# Nanobody design against CusR

The target is the DNA-binding transcriptional activator CusR from Pseudomonadota.

Target sequence: MTRGATRITLTSKEFTLLEFFLRHQGEVLPRSLIASQVWDMNFDSDTNAIDVAVKRLRAKIDNDFEPKLIQTVRGVGYMLEVPDGR

Starting nanobody, numbered sequentially along the chain: QVQLQESGGGLVQAGDSLRLSCTTSGSGFRDYDYGWFRQAPGEEREFGASISTGGSTEYADSVKGRFTISRDNAKNTVYLQMNSLKAEDTAVYYCAAELSLPNLGLLIVGYWGQGTQVTVSS

The two are predicted to dock like this:
Amino acid sequence: MTRGATRITLTSKEFTLLEFFLRHQGEVLPRSLIASQVWDMNFDSDTNAIDVAVKRLRAKIDNDFEPKLIQTVRGVGYMLEVPDGR
Amino acid sequence: QVQLQESGGGLVQAGDSLRLSCTTSGSGFRDYDYGWFRQAPGEEREFGASISTGGSTEYADSVKGRFTISRDNAKNTVYLQMNSLKAEDTAVYYCAAELSLPNLGLLIVGYWGQGTQVTVSS
């Protein structure tokens, strides 16, 4: 707020997911790893909970902003990557 | 991640003071900014005060000069000292953990407490 930043409110789950991505930025995180570390999954029913949470997170921090931070790695999972400084 | 628990709310008279506490559990207390937000019945949750990891503070105009936010890193606790309370300060007060992403221009508010009721009778 006072630093000119946009304040964005997440749910606790969305926030935990974002922190996990930031801790592993630049790393492709398989959906199974996200499930175990963020959801403490005890059943292999990754039907859409992770994908829904990522979609909601993108809507809040990514869809209306550039550069895009969260990338889908098809068949594997997701990666958060800070803008490329080539 | 941190879990947050507010305490110290209650019923007071206009002109009184109250001190709210937000005790954290889990790891990483020092890694977050913290804020106090409030929500009156039928209204949207509004920003009240925040304190950065480095101790810099910010206040909404409606509370500036009356409220003081502080943090005690040794006790993993955030405080809101509320002086000269008014009826319009009646609300549920929420503590929240915030993550600053300055390279992206974002301040992310994510972990919330359950809230503590403050009622100021006139």

All structures and effects here are computed, with each outcome drawn from a comparison of predicted interfaces rather than a measurement.

Step 1. The prediction is that Y111L, in CDR3, strengthens binding. The tyrosine lies against target S12, F15 and E19 and hydrogen bonds to T16 and E19, while leucine keeps only the F15 contact. However, binder Q1 gains a hydrogen bond to target E19, and binder G110 bonds through its backbone to target S12. The smaller side chain may let these neighbours settle closer. This variant becomes the parent.

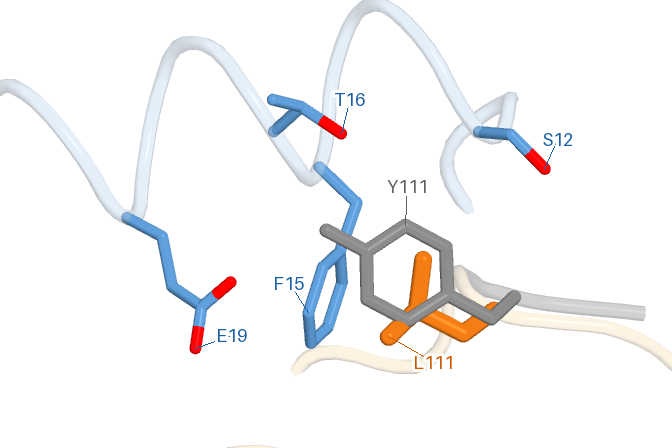
Y111L beside target S12, F15, T16 and E19, with the old side chain in gray, the new one in orange and target residues in blue. Each close-up shows one of several predicted models, with close polar atoms joined by dashes; the discussion ignores those that don't recur across predictions.

Step 2. With A97F, L106Y, L107Y and G110Y in place in CDR3, predicted binding is far weaker than the parent's. The variant has no reliable pose. In the parent, binder L106 and L107 run along the target strand at T6 to I8, and G110 meets target S12. The added rings may crowd this close fit, though no single one can be blamed.

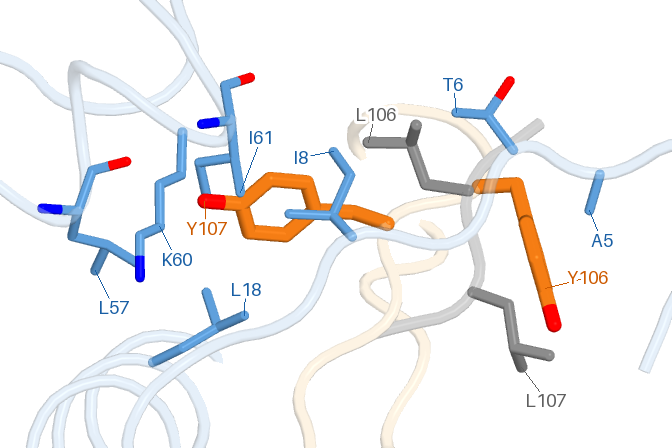
L106Y and L107Y laid onto the parent's pose, near target T6, I8, L18 and I61.

Step 3. Carrying Y32H and D33L in CDR1 and G105I and V109L in CDR3, the binder is predicted to interact far more weakly than the parent. The model cannot place it with confidence. In the parent, binder Y32 touches target F15 and hydrogen bonds to E19, while G105 and V109 make backbone bonds to target T6, I8 and L10. Disturbing the helix and strand contacts together may be too much.

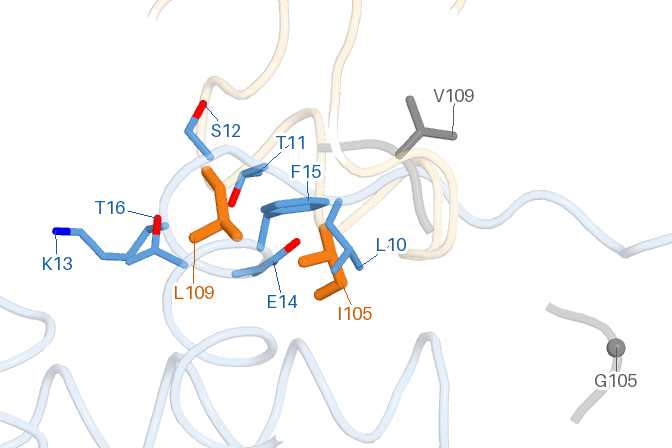
V109L and G105I laid onto the parent's pose, with target L10 to T16 drawn.

Step 4. Together, D33P, L99I, N103M and L104I are expected to weaken binding. Binder I99 keeps target F15 but loses E19. I104 only grazes target L69, whereas leucine rests against L69 and V82. M103 adds just faint contacts, and P33 has no steady partner. Isoleucine branches nearer the backbone than leucine, which may shorten its reach.

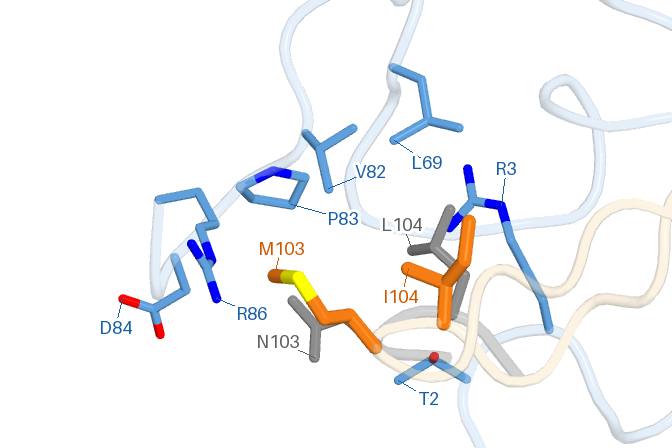
L104I and N103M near target R3, L69, V82, P83 and R86.

Step 5. With L106R and I108E in place, modelled binding is weaker than the parent's. Binder I108 normally sits among the nonpolar target residues I8, L10, F15 and L18. The pose shifts, and glutamate instead lies near the target's N-terminus and forms a salt bridge with R7, while binder R106 has only marginal contacts. The new bridge apparently cannot repay the lost hydrophobic packing.

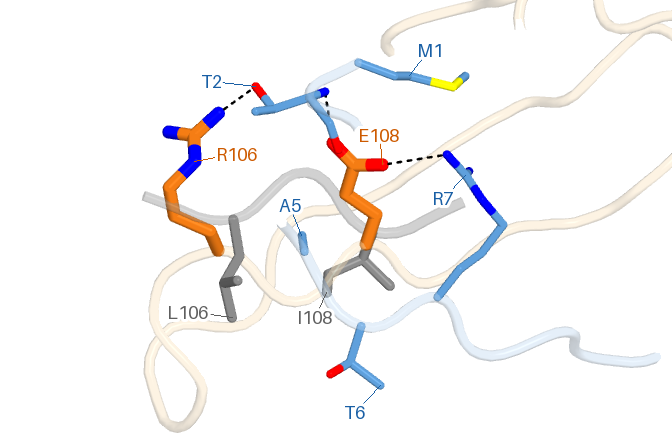
I108E and L106R near target M1, T2, A5, T6 and R7, with the parent laid onto the new pose.

Step 6. Carrying L106Q alone, the binder forms a weaker predicted interaction than the parent. Leucine nestles against target T6 and I8, but glutamine ends up at target G4 in a shifted pose. Binder Q1 and F37 lose contacts too. A nonpolar side chain here probably helps hold CDR3 in register.

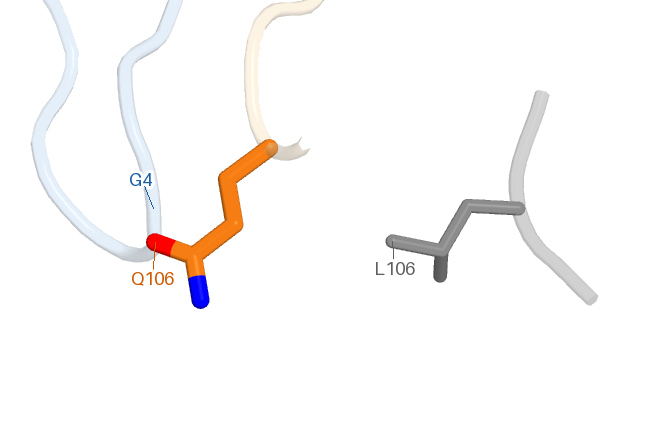
L106Q beside target G4, with the parent laid onto the new pose.

Step 7. The model suggests that L99A greatly weakens binding. This CDR3 leucine covers F15 and E19 on a target helix, and with alanine no dependable pose remains. A methyl group is probably too small to fill the space, which points to L99 as an anchor.

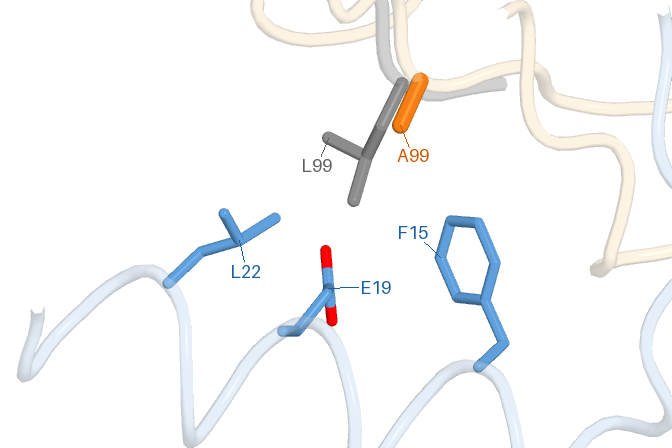
L99A facing target F15, E19 and L22.

Step 8. With S50I in CDR2 and L107D in CDR3, predicted binding falls below the parent's. Binder D107 keeps the backbone bonds to target T6 and I8 and adds a salt bridge to R3. Isoleucine cannot make the serine's hydrogen bond to target R7, however, and binder E58 loses its salt bridge to that arginine. The loss of these polar partners may explain the drop.

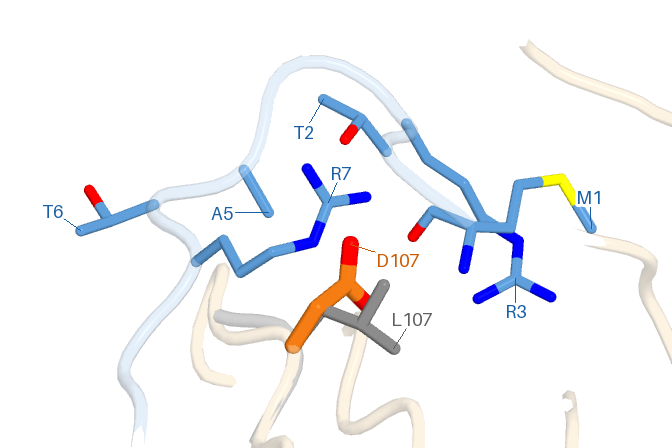
L107D near target R3, A5, T6 and R7.

Step 9. Carrying G105K and L107Y, the binder roughly matches the parent in predicted binding. Both positions lose their backbone bonds to target T6, though Y107 keeps the one to I8. Binder G110 also releases target S12. The contacts do not explain why this costs so little, and the parent stays.

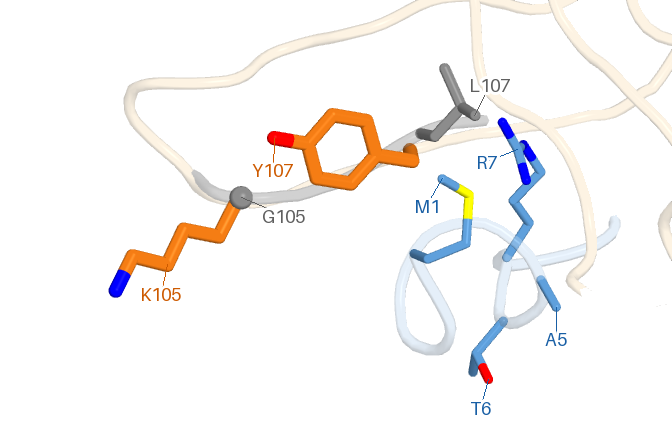
L107Y and G105K near target M1, A5, T6 and R7.

Step 10. The prediction is that L104R with V109I strengthens binding. Leucine at 104 offers only nonpolar contact with target L69 and V82. Arginine lays its long chain against target F65 and L69, forms a salt bridge with D62, and hydrogen bonds to the backbone of I61 and P67. Binder I109 keeps the valine's contacts. The arginine is the likelier source of the gain, although it is not tested alone. Both substitutions enter the parent.

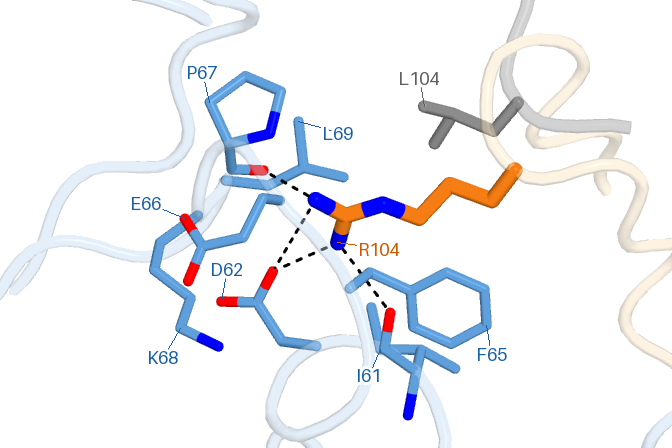
L104R among target I61, D62, F65, P67 and L69.

Step 11. With P102G in place, computed binding is about the same as the parent's. Neither residue at this CDR3 position has a steady target contact, although binder L99 loses touch with target L18. The proline's rigidity seems dispensable, but the substitution is not kept.

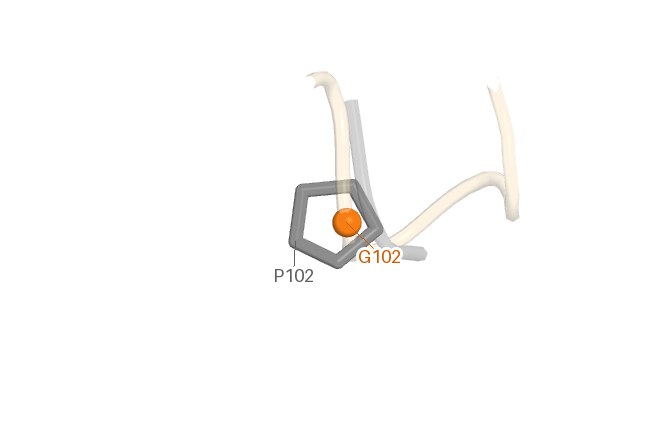
P102G, with no target residue close enough to draw.

Step 12. Carrying E98M, R104K, I109P and L111Y, the binder has a far weaker predicted interaction than the parent. M98 gives up a salt bridge to target R7. K104 retains the charge but touches only target F65, losing the arginine's polar network. P109, which has no backbone NH, loses the bonds to target I8 and L10, while Y111 still meets F15. Broken strand pairing and the loss of the arginine are both plausible causes.

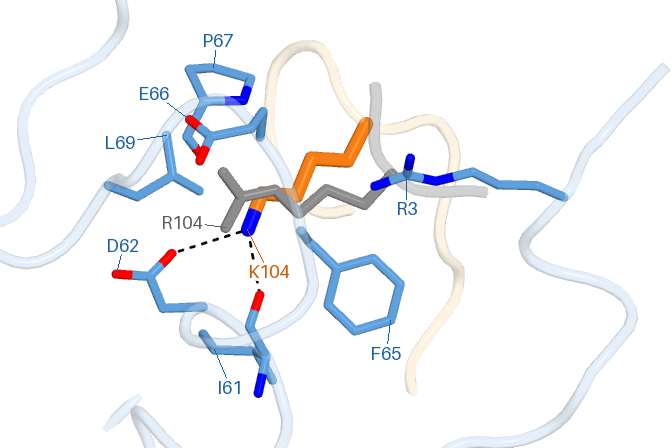
R104K near target I61, D62, F65, P67 and L69.

Step 13. The set T53R, E98M, N103V and I108L is expected to strengthen binding. Binder V103 settles against target L69 and V82, where asparagine only brushes V82. L108 trades target F15 for I8 and I61 while keeping L10 and L18. R53, in CDR2, has no steady contact, and M98 again gives up the bridge to target R7. Better nonpolar packing may outweigh that loss, though the credit cannot be divided. All four are carried forward.

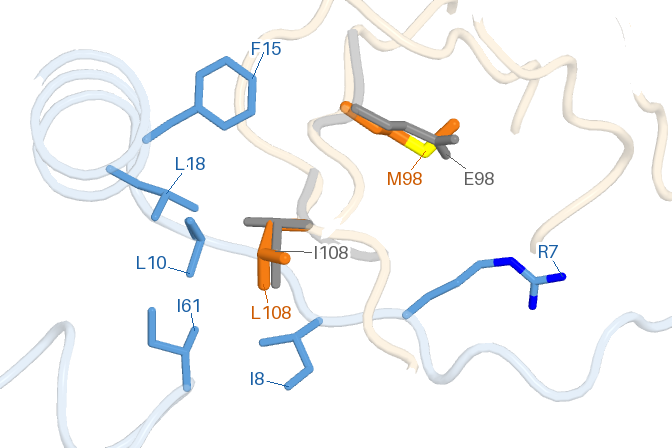
I108L and E98M near target R7, I8, L10, F15, L18 and I61.

Step 14. With R104Q and L108F in place, predicted binding is far weaker than the parent's. Glutamine keeps contact with target P67 and L69 but loses the D62 salt bridge, the I61 backbone bond and F65. Binder F108 reaches the same residues as leucine, while L101 loses target I61 and L69. Losing the arginine probably hurts, and the bulkier ring may also displace the loop.

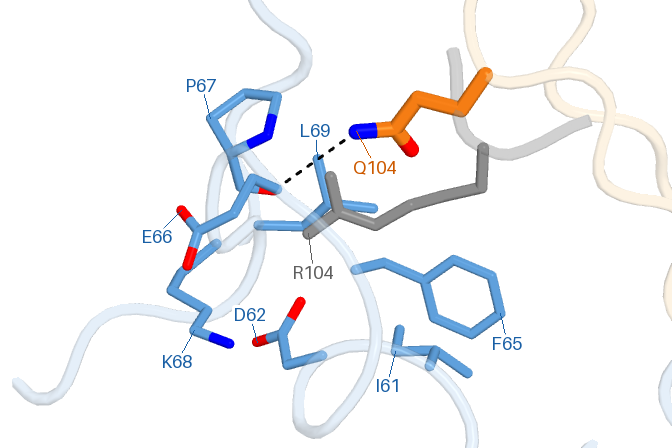
R104Q near target I61, D62, F65, P67 and L69.

Step 15. Carrying Y34W and L111Y, the binder is about level with the parent in modelled binding. W34, in CDR1, has no steady contact, and Y111 touches target S12 as well as F15. Binder Q1 and Y32 lose their hydrogen bonds to target E19, while D31 and F47 gain contacts. Leucine's advantage at 111 therefore seems to depend on context. The parent is unchanged.

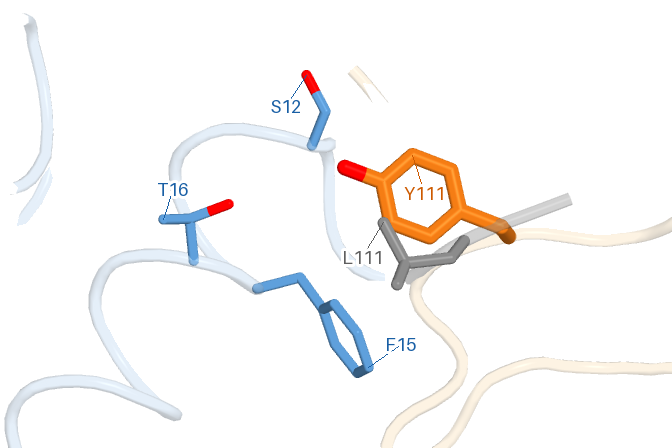
L111Y beside target S12, F15 and T16.

Step 16. The model suggests that M98L, G105P, L106V and I109L together greatly weaken binding. P105 and L109 lose the backbone bonds to target T6, I8 and L10. V106 only skims T6 and I8, whereas leucine also reaches target I61 and F65. L98 has no steady contact. CDR3 appears to peel away from the target strand.

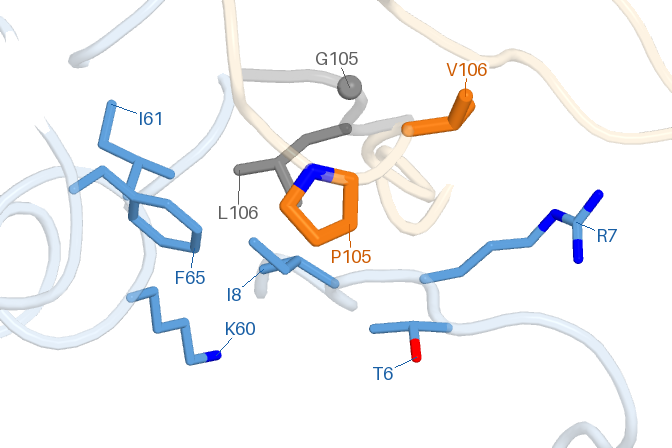
L106V and G105P near target T6, R7, I8, I61 and F65.

Step 17. With G28S, V103L, L107Q and L108I in place, predicted binding is weaker than the parent's. Q107 keeps its strand pairing and hydrogen bonds to target R7, and S28 has no steady partner. L103 moves from target L69 and V82 to P83 and R86, and I108 exchanges target I61 for F15. Thinner packing around I61 and L69 may account for the decline.

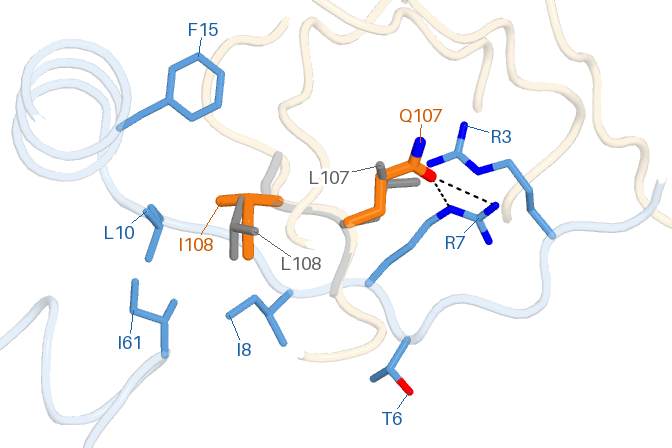
L108I and L107Q near target T6, R7, I8, L10, F15 and I61.

The best design comes from step 13 and carries T53R, E98M, N103V, L104R, I108L, V109I and Y111L. Its modelled interface is confident, and its predicted binding is far stronger than that of the starting design.

Final sequence: QVQLQESGGGLVQAGDSLRLSCTTSGSGFRDYDYGWFRQAPGEEREFGASISRGGSTEYADSVKGRFTISRDNAKNTVYLQMNSLKAEDTAVYYCAAMLSLPVRGLLLIGLWGQGTQVTVSS

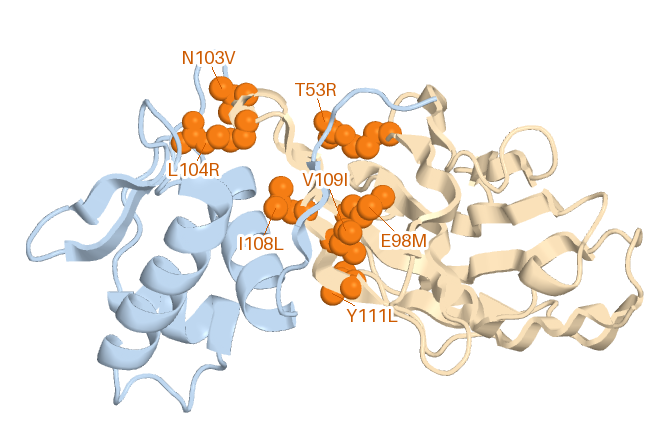
The final complex, with the target in pale blue, the binder in pale orange and side chains that differ from the start as orange spheres.

Against CusR, the predictions favor a CDR3 that pairs its backbone with target T6, I8 and L10 through binder positions 105, 107 and 109. Position 107 tolerates varied side chains without losing its bond to I8, while 109 does well with valine or isoleucine. Leucines suit the hydrophobic surface: 99 on the target helix at F15, 106 against I8, and 108 among I8, L10, L18 and I61.

The predictions also favor arginine at 104, reaching target D62 and nearby backbone carbonyls, with valine at 103 against target L69 and V82. Binder F37, F47 and E58 surround target R7, and Y32 holds target F15 and E19. The substitutions to avoid are shrinking 99 and putting a polar side chain at 106. On the less direct evidence of combined substitutions, so are a charge at 108, replacing R104, and proline at 105 or 109.